Variants of a nanobody against a bacterial XRE family transcriptional regulator

The target, a bacterial transcriptional regulator of the XRE family: MKKTIPGWDDTRITSSSGNIFVDLGFDEAEAQIMAMRVELMVSIEKHIAAQGWTQAEAAKRLGITQPRVSKLKKGAWDEFSVDMLLTLAARAGLHPELRLAA

The starting nanobody, numbered sequentially along its chain: QLQLVESGGGLVQAGGSMRLSCAASGTIDGLLMGWHRQAPGKQRELVARILGGSTKYDDSVKGRFTISRDNTKNTVYLQMNSLKVEDTAVYYCAAYRLIVSPSWKVQTYWGQGTQVTVSS

Folding the sequences together gives this model.
Amino acid sequence: MKKTIPGWDDTRITSSSGNIFVDLGFDEAEAQIMAMRVELMVSIEKHIAAQGWTQAEAAKRLGITQPRVSKLKKGAWDEFSVDMLLTLAARAGLHPELRLAA
Amino acid sequence: QLQLVESGGGLVQAGGSMRLSCAASGTIDGLLMGWHRQAPGKQRELVARILGGSTKYDDSVKGRFTISRDNTKNTVYLQMNSLKVEDTAVYYCAAYRLIVSPSWKVQTYWGQGTQVTVSS
Repeated sequence: MKKTIPGWDDTRITSSSGNIFVDLGFDEAEAQIMAMRVELMVSIEKHIAAQGWTQAEAAKRLGITQPRVSKLKKGAWDEFSVDMLLTLAARAGLHPELRLAA
Repeated sequence: QLQLVESGGGLVQAGGSMRLSCAASGTIDGLLMGWHRQAPGKQRELVARILGGSTKYDDSVKGRFTISRDNTKNTVYLQMNSLKVEDTAVYYCAAYRLIVSPSWKVQTYWGQGTQVTVSS
């Protein structure tokens, strides 16, 4: 039997602040870092898929273990720092750039 | 489809303690887990969340509530101490899964809630 959650849409993804991580209790600085980490993880996953790499091939190209590739694909939020993700992106052949917006 | 079932709510006197449990139908490893509450006539608000070893609490509950998780039992807990009448609400467990492909989103799963009533 499906459960109904009062007052909340079970497909609700967007946040009222425009940054879902702020709504999840991260402060402004943490939320920015979380958003950057997610963008990097997504970009790496898209590249792996576009290249047709198996997990074993991705592990070799990224310089990490296959279990680490699996955690990346599963969106393990607390396993990858921005530094690690930038390194992985560079190894994958992506050209990461950092920009500061005012 | 992850299912969450809260338990442990009920009636308690102000100053008392209560422990809520949230049993998940599958692994919660790698998920951000949280407790929210909704008092009558108010919007649902975040009470506490846990991601790995990192916790965050709403200011109104800091020092009184403790969120914890046991990944081997796929269960999240909320220990509530020094309860106040203002803590009266339906408490909801939430799980947040990051979906990274084909485009990213945060998939949210909610329990049905458990009533906590704090009497003076």

Every effect on binding described here, like every structure, comes from computation rather than experiment.

Q: How does P102G, in the nanobody's CDR3, compare with the start?

A: It comes out ahead in the prediction and becomes the working design. Proline only grazes target K46, whereas glycine's backbone hydrogen bonds to target E45. Glycine has the amide hydrogen and flexibility that proline lacks, which probably allows this bond. Binder Y96 also gains a backbone hydrogen bond to target W77.

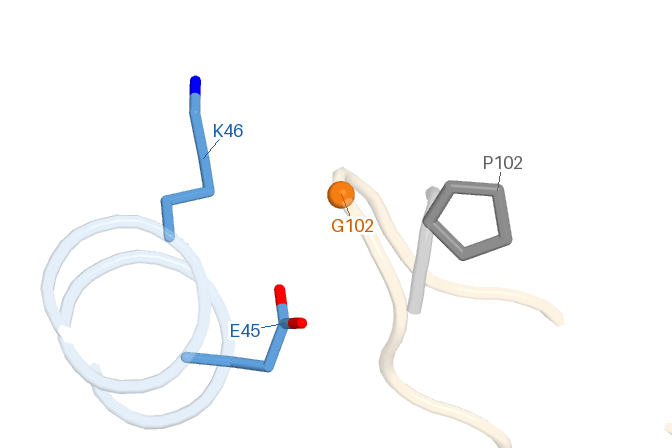
P102G is shown with the old residue gray, the new one orange, and target E45 and K46 blue. Each close-up shows one of several predicted models, with close polar atoms joined by dashes; the text goes by what most predictions agree on, which may be fewer bonds.

Q: What happens when G30V in CDR1 and S101H in CDR3 are added?

A: The mutant ranks far lower. G30 lightly touches target residues G75 through D78, and S101 brushes target E45. Neither replacement keeps a steady contact, and the binder shifts, perhaps because one or both are too bulky.

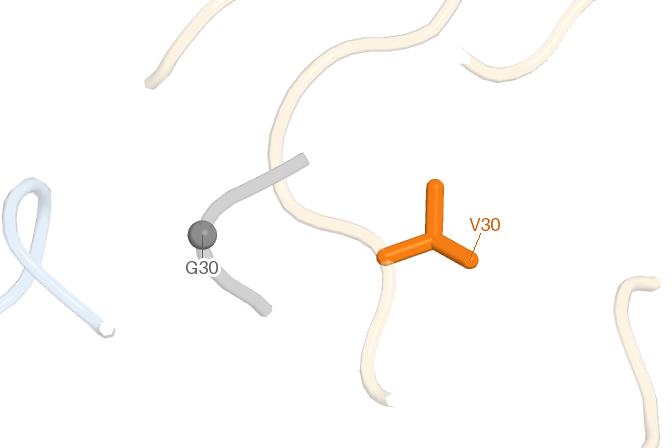
G30V is shown with the old binder laid onto the new pose.

Q: How do R49Y in CDR2 and L98V in CDR3 fare?

A: They fall far behind. In the working design, R49 hydrogen bonds to the backbone of target L24 and G25, while L98 nestles among target V38, M41, G75 and W77. Tyrosine lacks arginine's multiple donors and valine is shorter than leucine, but the mutant has no reliable pose to show which matters.

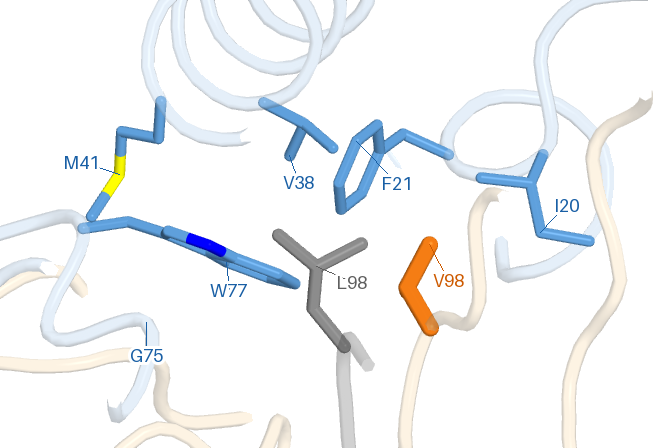
L98V is shown with target I20, F21, V38, M41, G75 and W77.

Q: What does L32D in CDR1 do alone?

A: It ranks far lower. Leucine lies against target L24, F26 and W77, and with aspartate the binder cannot be placed confidently. Burying a charge on this hydrophobic patch is probably too costly.

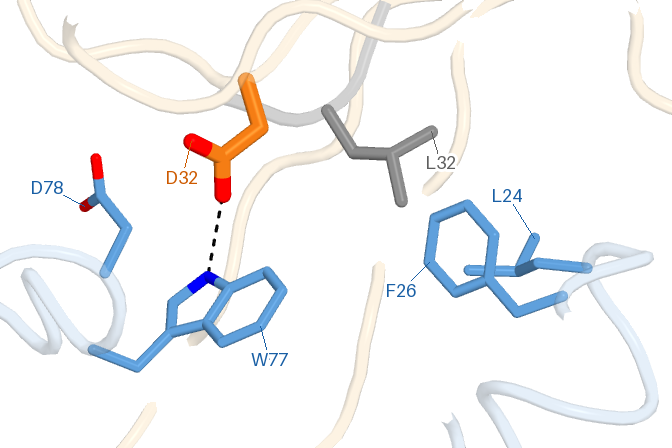
L32D is shown with target L24, F26, W77 and D78.

Q: Where does the CDR3 pair K105Y and V106Q rank?

A: Far below the working design, with no dependable pose. K105 only skims target S15, but V106 rests on target I20 and W77. Polar glutamine may suit that nonpolar surface poorly, though this mutant cannot separate the two substitutions.

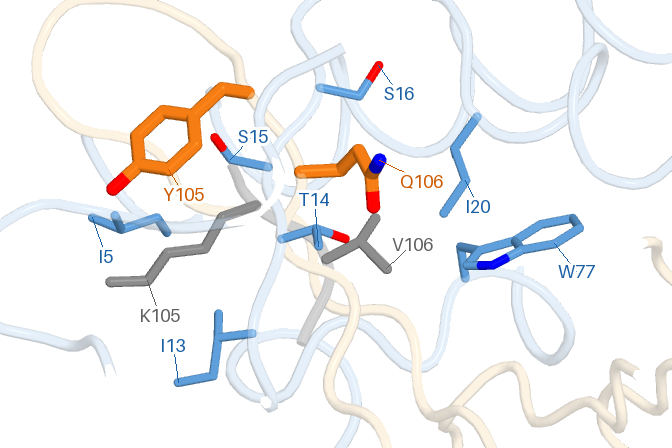
V106Q and K105Y appear with target residues including S15, I20 and W77.

Q: What follows from L51I in CDR2 with L98E in CDR3?

A: The prediction puts this mutant far behind and leaves its pose uncertain. Glutamate brings charge to the largely hydrophobic site around target V38, M41 and W77, a plausible cause. Isoleucine's different branching could also disturb the fit of L51 against target F26, W77 and D78.

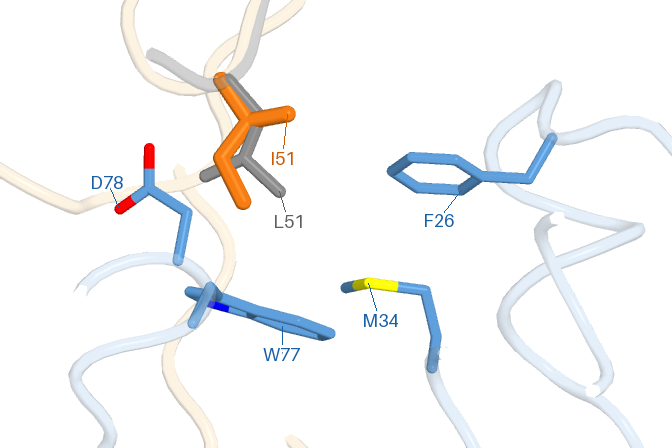
L51I, laid onto the earlier design's pose, appears with target F26, M34, W77 and D78.

Q: How about G30K in CDR1 with W104L in CDR3?

A: The pair ranks far lower. W104 spans target I20, V38 and V42 and hydrogen bonds to target E39. Leucine offers less surface and no side-chain donor, while lysine may crowd the place glycine occupies. Without a trustworthy pose, both explanations are tentative.

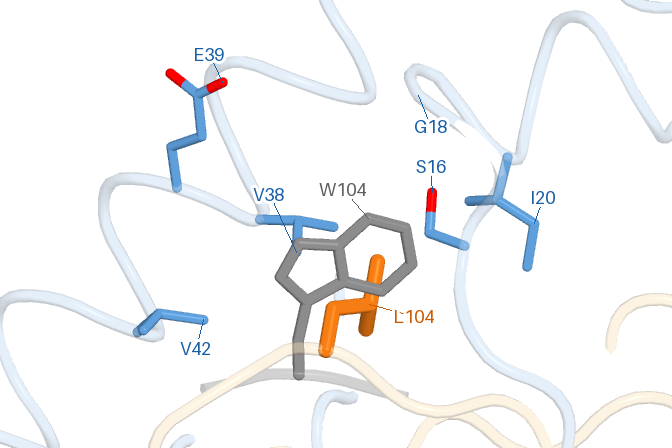
W104L is shown with target S16, G18, I20, V38, E39 and V42.

Q: What if L98V is paired with R49Q?

A: This mutant comes out far behind, with no convincing placement. Glutamine can donate hydrogen bonds but may not reach the backbone of target L24 and G25 as arginine does. Since L98V also accompanies R49Y, the shorter valine could account for both results.

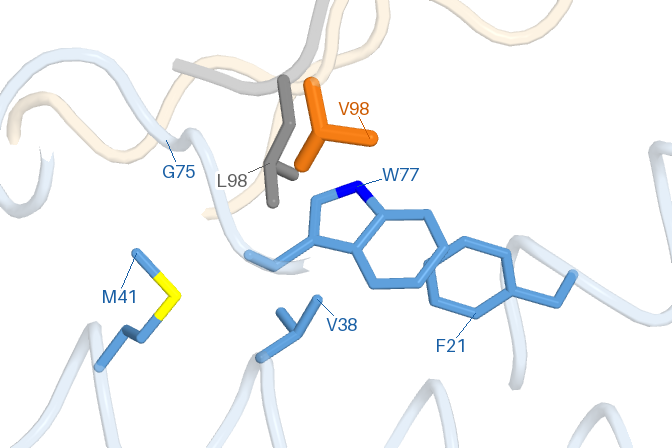
L98V appears with target F21, V38, M41, G75 and W77.

Q: What is the effect of G52H in CDR2 and Q107A in CDR3?

A: The ranking drops sharply. G52 hydrogen bonds through its backbone to target D78; histidine both bonds to and presses against that residue. Alanine grazes target I13 and T14, where glutamine has no steady contact. However, the binder shifts and its L51 leaves target F26 and W77, losses that may outweigh the new contacts.

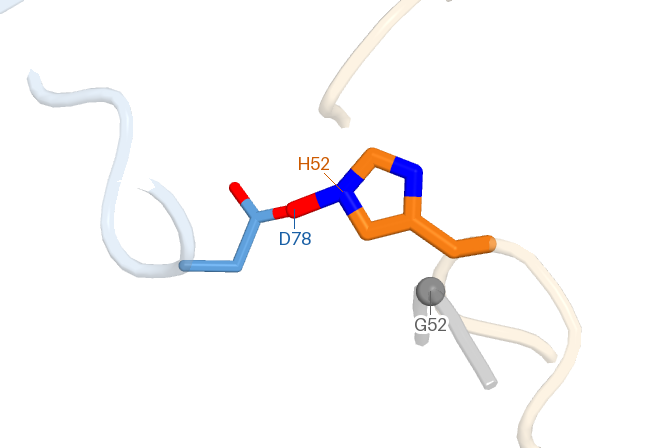
G52H is shown beside target D78.

Q: How do Y96W and W104N, both in CDR3, compare with the working design?

A: They rank far lower. Position 96 still meets target L24 but loses its backbone bond to target W77. Asparagine makes a backbone bond with target S16 in place of tryptophan's broad hydrophobic contact, probably a poor trade. Binder L98 and V100 also lose backbone bonds, and neither substitution can be blamed alone.

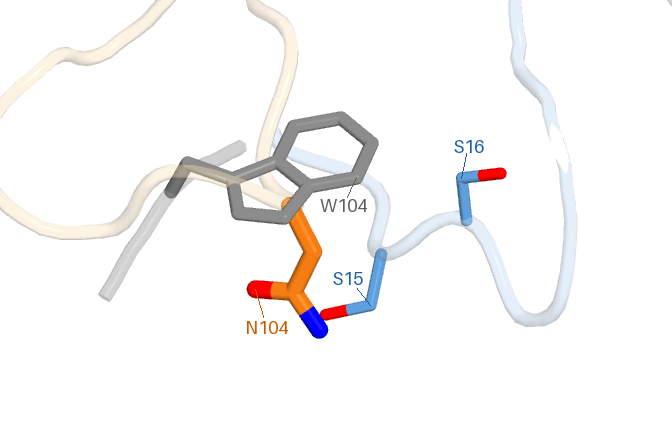
W104N appears with target S15 and S16, the old binder laid onto the new pose.

Q: What does G102V do in CDR3?

A: It comes out behind. The backbone bond to target E45 disappears, leaving only a light touch on target K46, as with proline. Valine does have an amide hydrogen, so glycine's flexibility or small size seems to be the advantage.

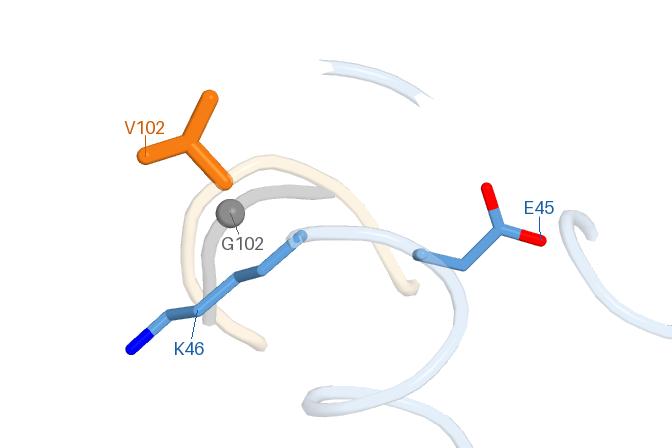
G102V is shown with target E45 and K46.

Q: How does R97E fare alongside K105Y, both in CDR3?

A: The mutant ranks higher, and both substitutions join the working design. R97 only brushes target K74, a like charge, and target W77; glutamate forms a salt bridge with that lysine. Tyrosine lies against target R12 and hydrogen bonds to it, while binder V106 and Q107 gain bonds to the target backbone at I13 and T11. Either substitution could carry the gain. The result also points to V106Q as the likelier problem in the earlier K105Y pair.

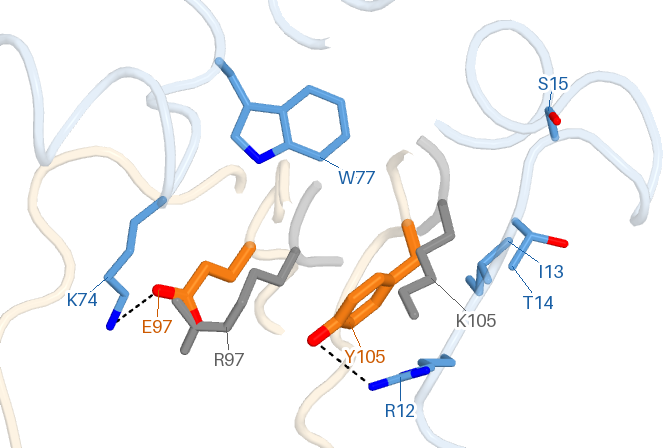
K105Y and R97E appear with target residues including R12, K74 and W77.

Q: What comes of W104P with Y105R in CDR3?

A: The pair falls behind. Proline keeps only target V42 of tryptophan's many partners, and arginine merely skims target R12, which may repel it. The pose shifts, and the salt bridge from binder E97 to target K74 is lost.

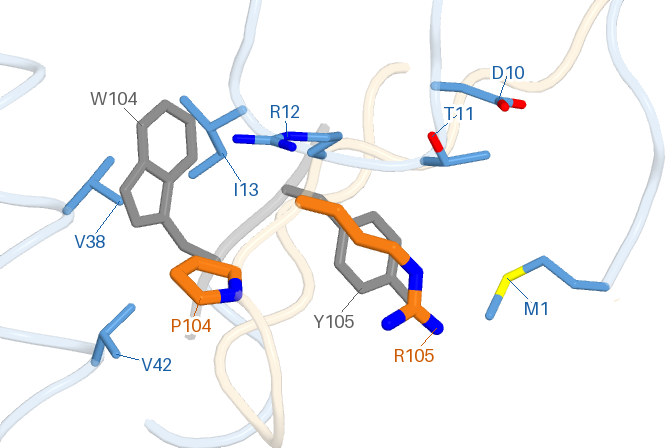
W104P and Y105R appear with target residues including R12, V38 and V42.

Q: Where do R49F in CDR2 and Y105V in CDR3 place the design?

A: Far lower, with its pose unresolved. R49 hydrogen bonds to the backbone of target L24 and G25, and Y105 to target R12. Neither new side chain can make such bonds, so either loss may contribute.

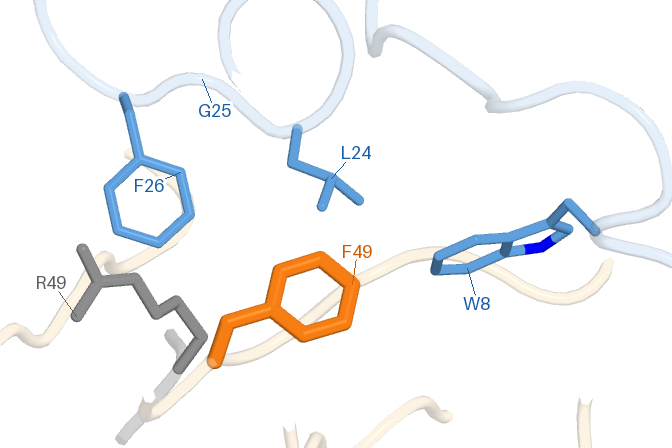
R49F is shown with target W8, L24, G25 and F26.

Q: How does V100I in CDR3 rank?

A: About level, so valine stays. Both residues contact target M41, V42, E45 and K73 and make a backbone bond with K73. Isoleucine also reaches target L72, suggesting room for an extra carbon without a clear reward.

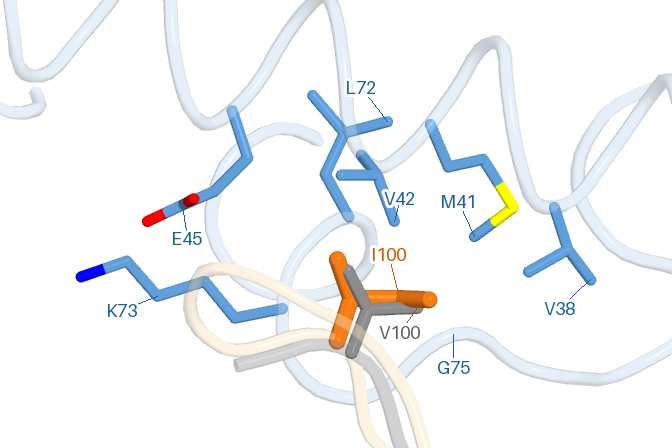
V100I appears with target residues including M41, V42, L72 and K73.

Q: What do L31Y in CDR1 and S103T in CDR3 do together?

A: They come out ahead and are carried forward. Before and after, position 31 only grazes target W77 and position 103 target V42, while binder R49 loses its bond to target G25. The contacts do not explain the gain.

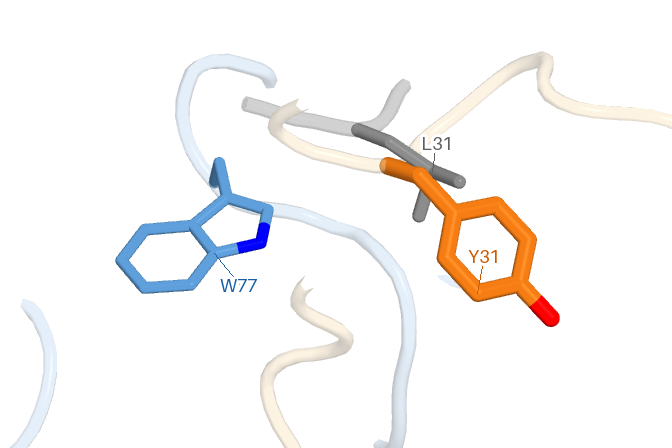
L31Y is shown beside target W77.

Q: What happens with G30K in CDR1 and Y96Q in CDR3?

A: The mutant ranks far lower and cannot be positioned reliably. Y96 sits against target W8, L24 and W77, a surface glutamine probably covers less well than an aromatic ring. G30K is also a suspect, as it is alongside W104L.

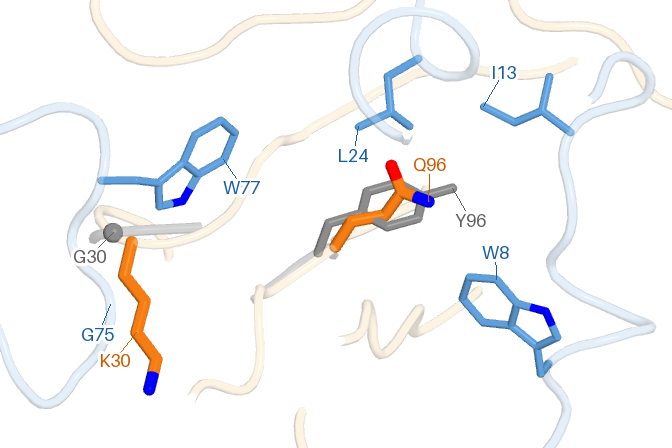
Y96Q and G30K appear with target W8, I13, L24, G75 and W77.

Q: How does the CDR3 pair V106F and T108H perform?

A: It lands far behind. V106 and T108 pair backbone to backbone with target I13 and T11, respectively. Phenylalanine reaches target I20 and F21, but histidine has no steady contact, the pose shifts and both bonds vanish. Added hydrophobic contact apparently cannot replace that pairing.

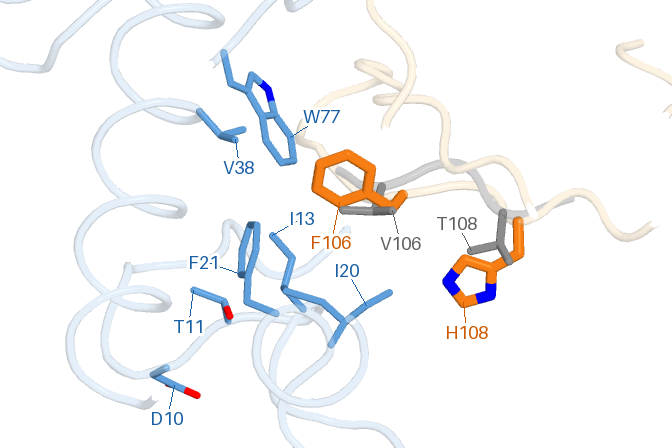
V106F and T108H appear with target residues including T11, I13, I20, F21 and W77.

Q: What is the result of G102P with W104I in CDR3?

A: A far lower rank. Proline gives up the bond to target E45, and isoleucine retains only target V38, losing I20, F21, V42 and the bond to E39. Both losses fit earlier mutants, though their shares are unknown.

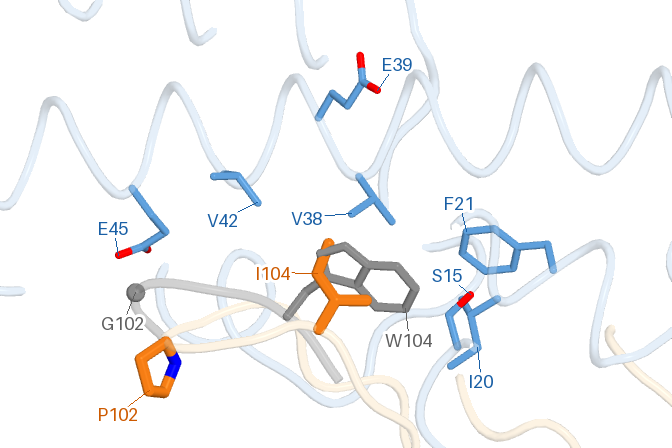
W104I and G102P appear with target residues including I20, V38, E39, V42 and E45.

The best design carries L31Y, R97E, P102G, S103T and K105Y. It ranks far above the start, and its predicted interface is moderately confident.

Its sequence: QLQLVESGGGLVQAGGSMRLSCAASGTIDGYLMGWHRQAPGKQRELVARILGGSTKYDDSVKGRFTISRDNTKNTVYLQMNSLKVEDTAVYYCAAYELIVSGTWYVQTYWGQGTQVTVSS

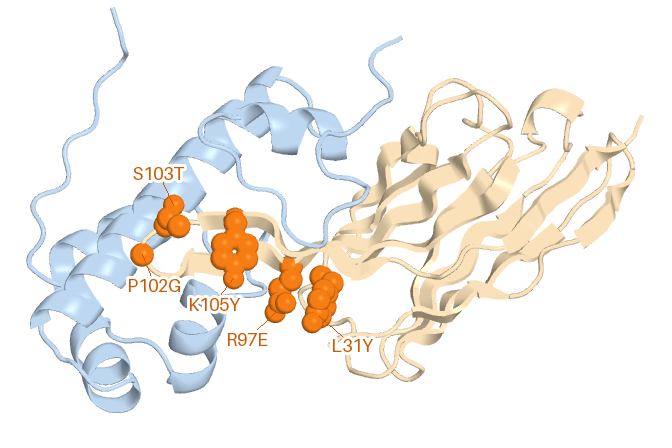
The final complex shows the target in pale blue, the binder in pale orange and the side chains that differ from the start as orange spheres.

Against this target, the predictions favor a hydrophobic center: binder L32, L51, Y96, L98 and V106 around target W77, with W104 covering target I20, F21, V38 and V42 and bonding to E39. Binder position 100 accepts valine or isoleucine.

Around that center they favor specific polar partners: binder R49 for the backbone of target L24, E97 near target K74, and Y105 against target R12, although the E97 salt bridge is not among the final model's main contacts. They also favor backbone bonds, from binder G102 to target E45 and from the compact V106 and T108 to target I13 and T11.

The changes to avoid in the binder, by these predictions, are charged or amide side chains in the hydrophobic center, smaller residues at 98 or 104, and added bulk at 30, 52, 102, 106 or 108. The preferences at 32, 100 and 102 rest on single substitutions; the rest are inferred from pairs.